Side-chain swaps in a minibinder for an Aeromonas antirestriction protein

The starting design was a helical minibinder of 67 residues, with its second and third helices and the loop between them laid against an antirestriction protein from Aeromonas. All complexes described here were modelled, and all binding outcomes were computed from them rather than measured.

Target sequence: MDALIAGLVIDSKRMDMMPKYFGRWMMKTEGNIYGWMKEICASYSGGYWDMWEVSNGAFFMVPPLKKEGYTLSINGNGFEGVLTAHATGVVACLFAYYYMWEMTDDDLFVRLYHALREYALTLEEHSLIFSALD

Starting binder sequence: EEEFKKKLKKRFYEVVKKEEGIEGIEEVIEIADEYIEQLNYEDYKNIKDAEELIVKKFKIFLKVFLQ

The binder's Ile31, Tyr35, Lys57, Phe58 and Phe61 gathered around the target's Met27, with Tyr35 and Lys57 also making polar contacts to the target's Glu30. Along helix 3, Leu53, Lys56 and Ile60 met the target's Met15, while Val64 and Phe65 reached the target's Gly23 and Arg24. The binder's Asp43 and Ile47 lay against a target loop spanning Gly46 to Tyr48. Each mutant was made from the current lead, initially this design, and compared with it.

The F61Y swap seemed to hurt predicted binding. Phe61, on binder helix 3, had rested against the target's Met26 and Met27, and with tyrosine the binder could no longer be placed reliably. A hydroxyl is costly to bury without a partner, so it may have suited these methionines poorly.

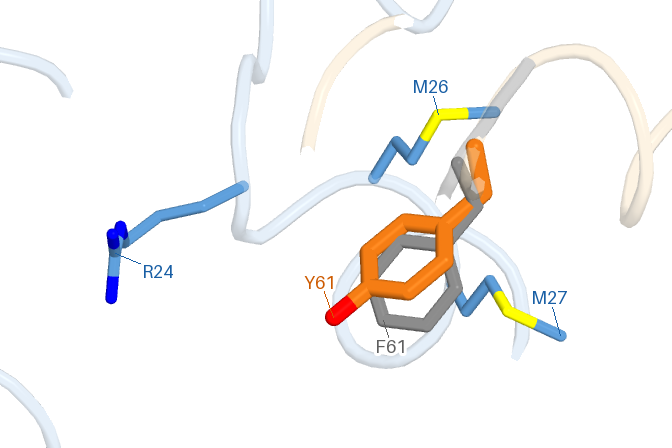
F61Y near the target's Arg24, Met26 and Met27, with the old side chain gray, the new one orange and target residues blue. Throughout, dashed lines are the polar contacts of just the one model drawn; only those that persist from model to model count as bonds in the text.

I47Y was best regarded as neutral for predicted binding. Isoleucine and tyrosine at this helix 3 position both leaned on the target's Tyr48. The larger ring apparently just replaced one adequate contact with another, and the swap was not kept.

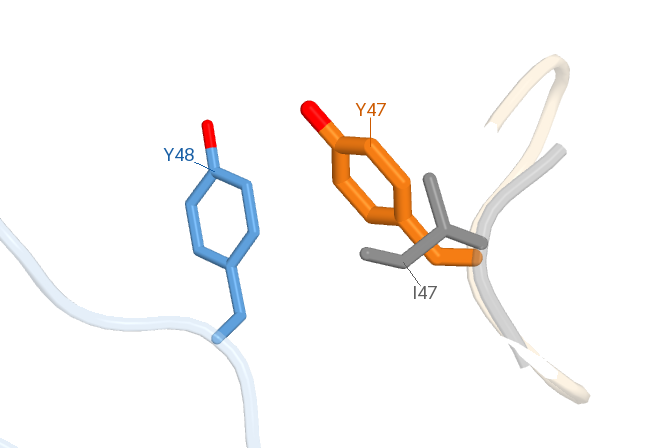
I47Y beside the target's Tyr48.

The I31W mutant's affinity was estimated to be lower than that of the current lead. Ile31, on helix 2, had fitted against the target's Met27 and Lys28, whereas the mutant gave no dependable model of the complex. Tryptophan is also hydrophobic, but its broad, rigid ring was probably too large for the space.

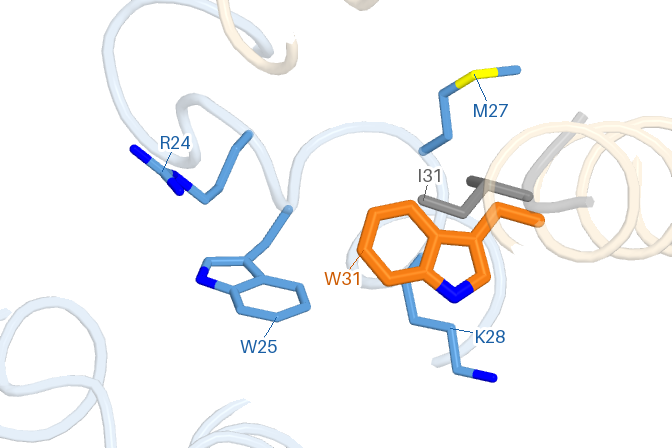
I31W near the target's Arg24, Trp25, Met27 and Lys28.

With F58Y in the binder, affinity was expected to hold steady. Either ring at this helix 3 position lay against the target's Met27, suggesting room for a hydroxyl. Elsewhere, the binder's Glu34 gained a salt bridge to the target's Lys28, and Gln38 a backbone hydrogen bond with the target's Lys38, without improving the outcome. Phe58 stayed.

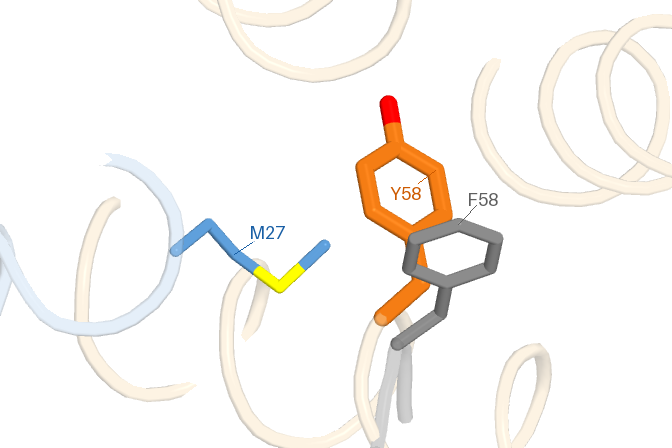
F58Y beside the target's Met27.

N40D left the binder's modelled hold on the target as it was. Asn40, in the binder's loop, had no consistent contact, and aspartate only grazed the target's Lys38 and Gly46. A negative charge can pair with lysine, but this approach was perhaps too loose to matter, and Asn40 was retained.

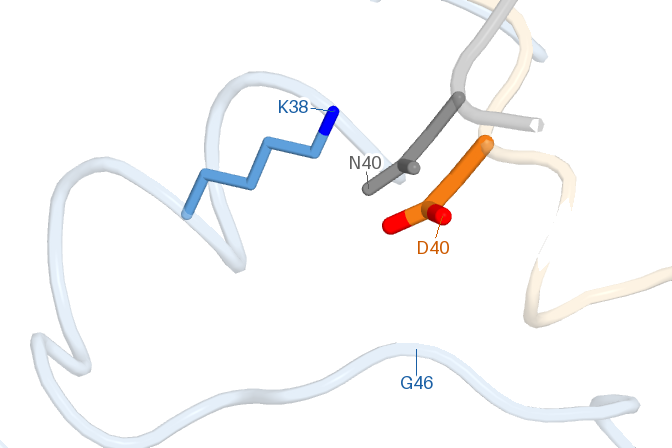
N40D near the target's Lys38 and Gly46.

The A32G mutant's predicted engagement with the target intensified, and it became the current lead. Neither alanine nor glycine at this helix 2 position made lasting contact with the target, although the binder's Glu34 now formed a salt bridge with the target's Lys28. Glycine usually destabilizes a helix, but losing the methyl group may have let this one settle differently. The bridge alone was a weak explanation, having also appeared in F58Y without benefit.

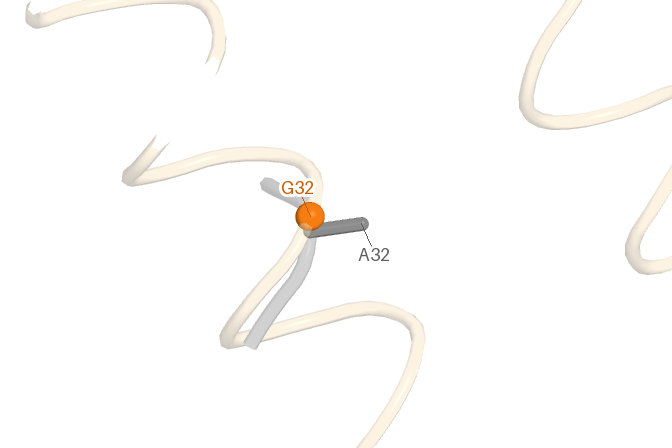
A32G, with no target residue close enough to be drawn.

On this new background, K57N seemed to weaken predicted binding. Lys57, on helix 3, had laid its chain against the target's Met15 and Met27 and paired its charge with the target's Glu30. The shorter asparagine kept only Met15. The binder's Ile31, Ile47 and Leu53 also lost contacts, while Asn40 and Asp43 gained some on the target's loop. Lost reach, lost charge or both could have been responsible.

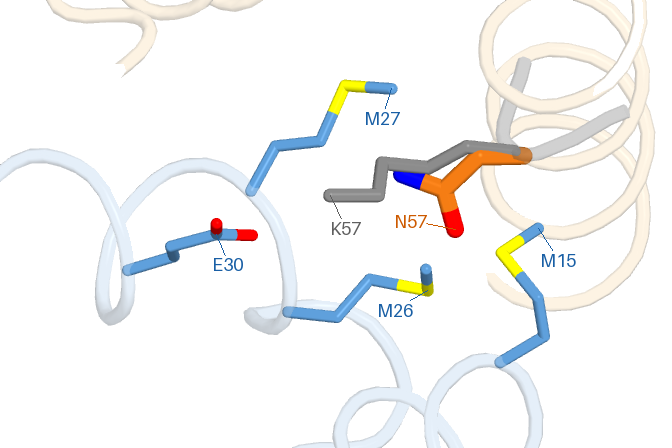
K57N among the target's Met15, Met26, Met27 and Glu30.

Y44Q amounted to a neutral swap for computed binding and was set aside. The binder's Tyr44, a loop residue, had only brushed the target's Glu30, and glutamine made no persistent contact. Other contacts shifted: the binder's Gln38 gained a backbone hydrogen bond with the target's Lys38, for example, while Asp43 lost its bond to the target's Gly47. The ring evidently contributed little.

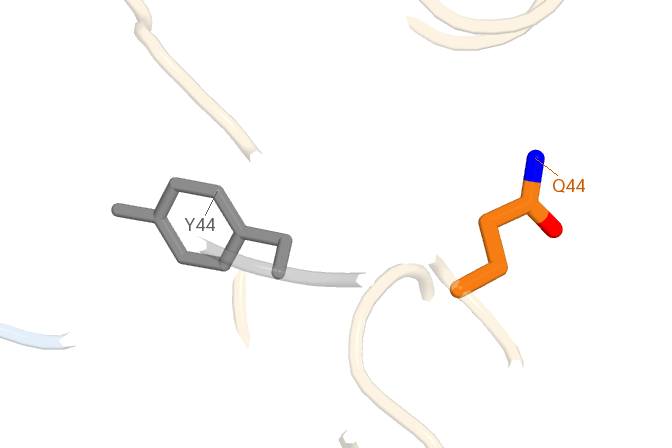
Y44Q, with the old binder laid onto the new pose and no target residue close enough to be drawn.

The E34Q mutant's estimated affinity was close to that of the current lead, which kept Glu34. Glutamine has nearly the shape of glutamate but no charge, and this helix 2 swap removed the salt bridge to the target's Lys28. The bridge therefore seemed dispensable, as ion pairs competing with water often are, and the gain from A32G remained unexplained.

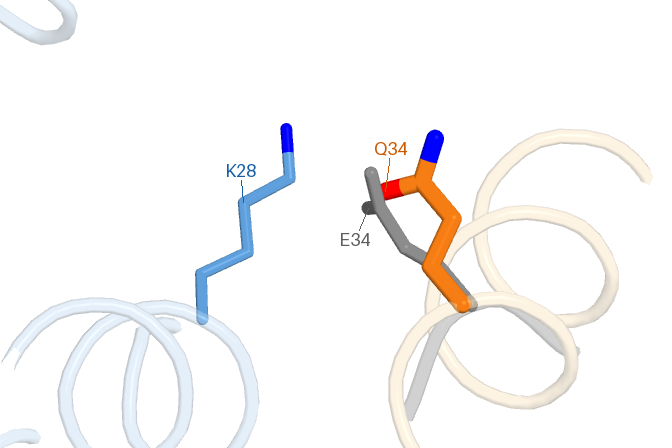
E34Q beside the target's Lys28.

When the binder carried Y35M, its affinity was predicted to fall sharply. Tyr35, on helix 2, had pressed against the target's Met27 and Glu30 and hydrogen-bonded to that glutamate. With methionine, no trustworthy binding arrangement emerged. The flexible chain offered neither a rigid ring nor a hydroxyl, and either loss may have mattered.

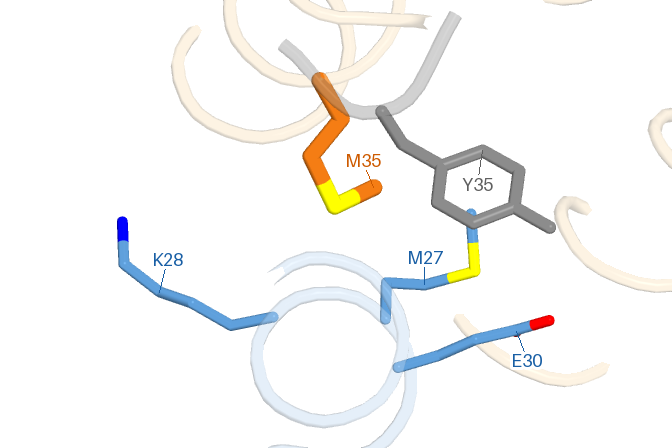
Y35M near the target's Met27, Lys28 and Glu30.

K57F left the predicted grip about as firm as the current lead's and was not adopted. Phenylalanine gave up the salt bridge to the target's Glu30 but spread across the target's Met15, Met18, Met26 and Met27, while the binder's Ile47 slipped off the target's Tyr48. Wider nonpolar packing plausibly made up for the missing charge, something asparagine could not offer.

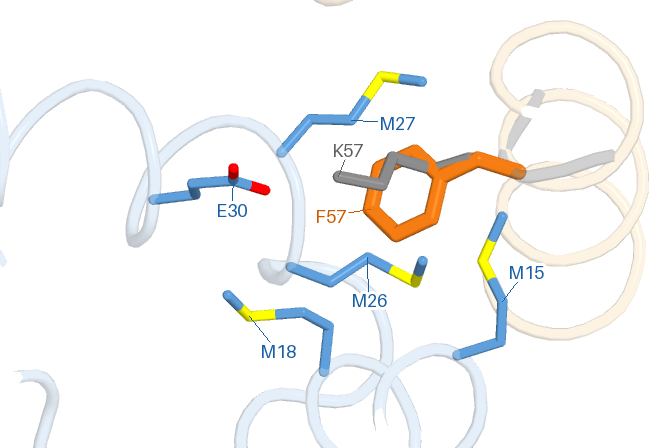
K57F among the target's Met15, Met18, Met26, Met27 and Glu30.

The I60K mutant's engagement with the target faded in the prediction. Ile60, on helix 3, had nestled against the target's Met15, Pro19 and Met26. Lysine kept Pro19 and found a salt bridge with the target's Asp16, but left both methionines, and the binder's Lys56 also lost the target's Met15. The ion pair apparently did not repay the lost hydrophobic contact.

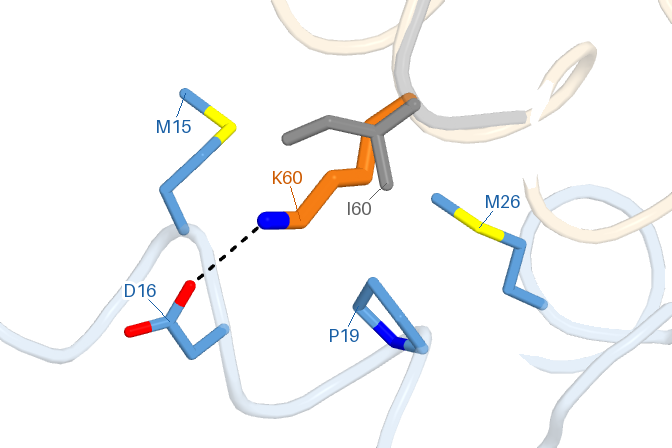
I60K among the target's Met15, Asp16, Pro19 and Met26.

F61Y, now tried alongside Gly32, again seemed to hurt computed binding. This time tyrosine sat on the target's Met26 and Met27, as phenylalanine had. The binder's Lys57 lost the target's Met27, although Glu42 and Val64 gained contacts elsewhere. The same result on both backgrounds supported the inference that the hydroxyl was unwelcome here.

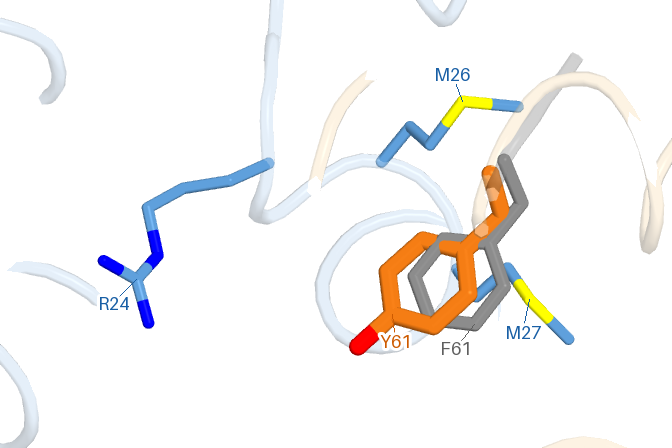
F61Y beside the target's Arg24, Met26 and Met27.

K18E could be considered neutral for predicted binding and was not carried forward. This helix 1 position had no regular contact with the target as either lysine or glutamate, which probably explained why reversing its charge mattered so little. The binder's Ile47 lost the target's Tyr48 at no evident cost.

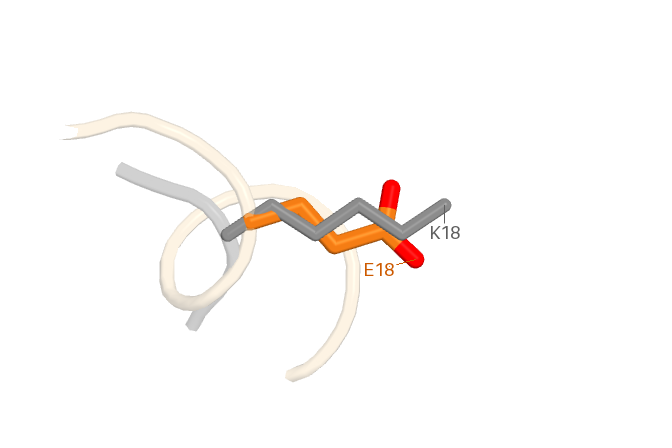
K18E, with no target residue near enough to be drawn.

The D43M mutant's affinity was estimated to be far higher than that of the current lead, which it replaced. Asp43, in the binder's loop, had touched the target's Gly47 and hydrogen-bonded to its backbone. Methionine gave up the bond, stayed against Gly47 and reached the target's Tyr34. The binder's Leu39 also came against that tyrosine, and Gln38 hydrogen-bonded to the target's Lys38, though Lys56 lost the target's Met15. Methionine packs well on aromatic rings and sheds water more easily than aspartate, which likely helped extend the interface.

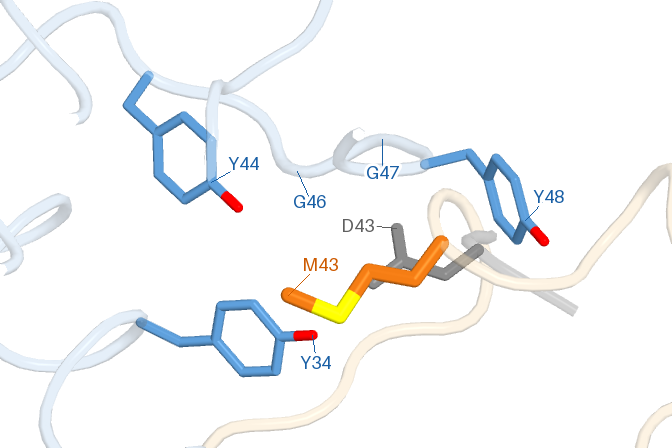
D43M near the target's Tyr34, Tyr44, Gly46, Gly47 and Tyr48.

With L53Y added to the new lead, affinity was expected to stay level. Tyrosine at this helix 3 position touched the target's Met15, as leucine had, and the binder's Lys56 regained contact with the same methionine. The extra bulk seemed to be accommodated without reward, so Leu53 remained.

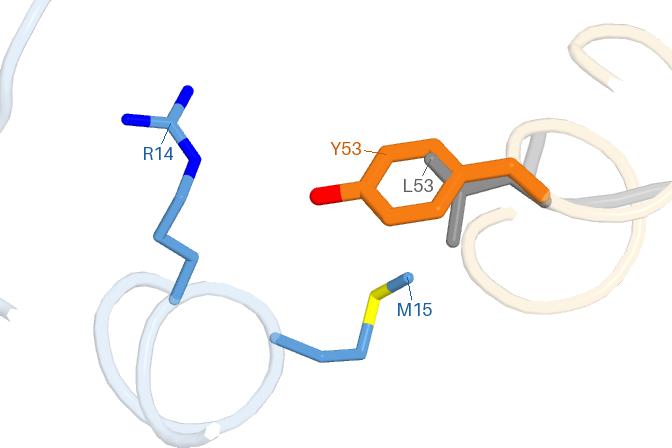
L53Y beside the target's Arg14 and Met15.

E42K tightened the binder's modelled hold on the target, and this mutant became the current lead. Glu42, in the binder's loop, had rested on the target's Gly46, whereas lysine hydrogen-bonded to the target's Ser45. The binder's Ile47 lost its contact with the target's Tyr48. Lysine's long reach and ability to donate a hydrogen bond may have suited this loop, although the charge reversal could also have contributed.

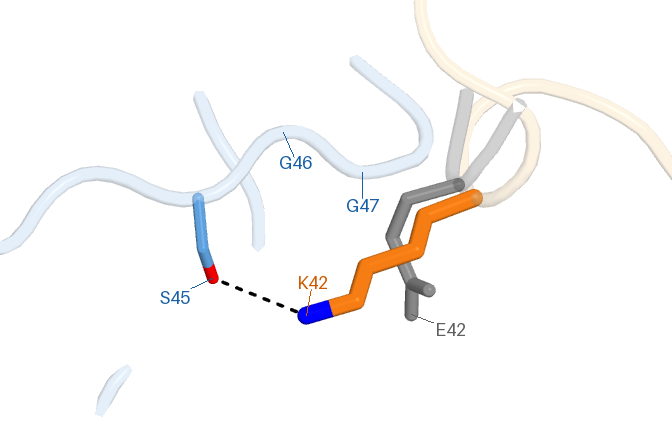
E42K near the target's Ser45, Gly46 and Gly47.

The L53I mutant's engagement with the target was predicted to weaken. Leucine and isoleucine both only skimmed the target's Met15, and the binder even gained contacts, including a salt bridge from Lys45 to the target's Asp11. The contacts did not explain the decline. Isoleucine branches close to the backbone and may have fitted helix 3 less well than leucine or tyrosine.

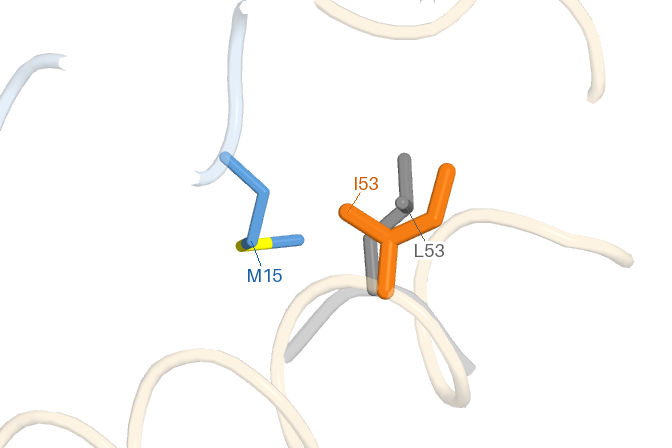
L53I beside the target's Met15.

The Y35L swap seemed to reduce predicted binding. Leucine preserved tyrosine's packing on the target's Met27 and Glu30 and added the target's Tyr34, but could not hydrogen-bond to Glu30. The binder's Lys57 also lost the target's Met15, and Val64 moved from the target's Arg24 to Met26. Taken with Y35M, this suggested that hydrophobic bulk alone was insufficient, although neither mutant separated the role of the ring from that of the hydroxyl.

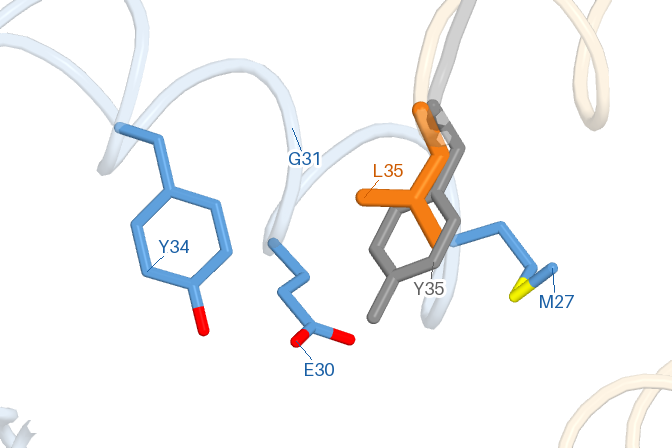
Y35L among the target's Met27, Glu30, Gly31 and Tyr34.

The best design overall carried A32G, D43M and E42K. Its interface was modelled with confidence, and it was predicted to bind far better than the starting design.

Final binder sequence: EEEFKKKLKKRFYEVVKKEEGIEGIEEVIEIGDEYIEQLNYKMYKNIKDAEELIVKKFKIFLKVFLQ

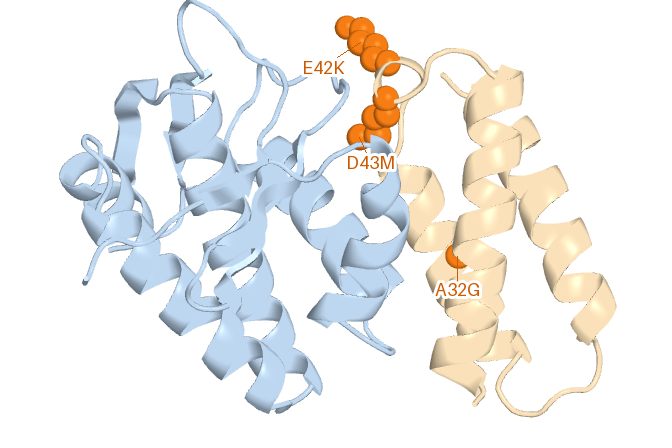
The whole final complex, with the target pale blue, the binder pale orange and the side chains that differ from the start as orange spheres.

The predictions favored close nonpolar packing on the target's Met15, Pro19, Met26 and Met27, supplied by binder residues Ile31, Phe58, Ile60 and Phe61. Beside these, they favored tyrosine at binder position 35, with its hydrogen bond to the target's Glu30, and either lysine or phenylalanine at 57, both long enough to reach the target's Met27. In the binder's loop, methionine at 43 against the target's Tyr34 and Gly47 gave the largest predicted gain, and lysine at 42 added to it with a bond to the target's Ser45. Glycine at 32 was also favored, for reasons that remained unclear.

The predictions argued against tryptophan's bulk at binder position 31, methionine or leucine at 35, isoleucine at 53, a short polar side chain at 57, a charged lysine at 60 and a hydroxyl on the ring at 61. They were indifferent to the swaps tried at 18, 34, 40, 44, 47 and 58. On this target, well-fitted hydrophobic contacts and well-placed hydrogen bonds appeared to count for more than additional salt bridges.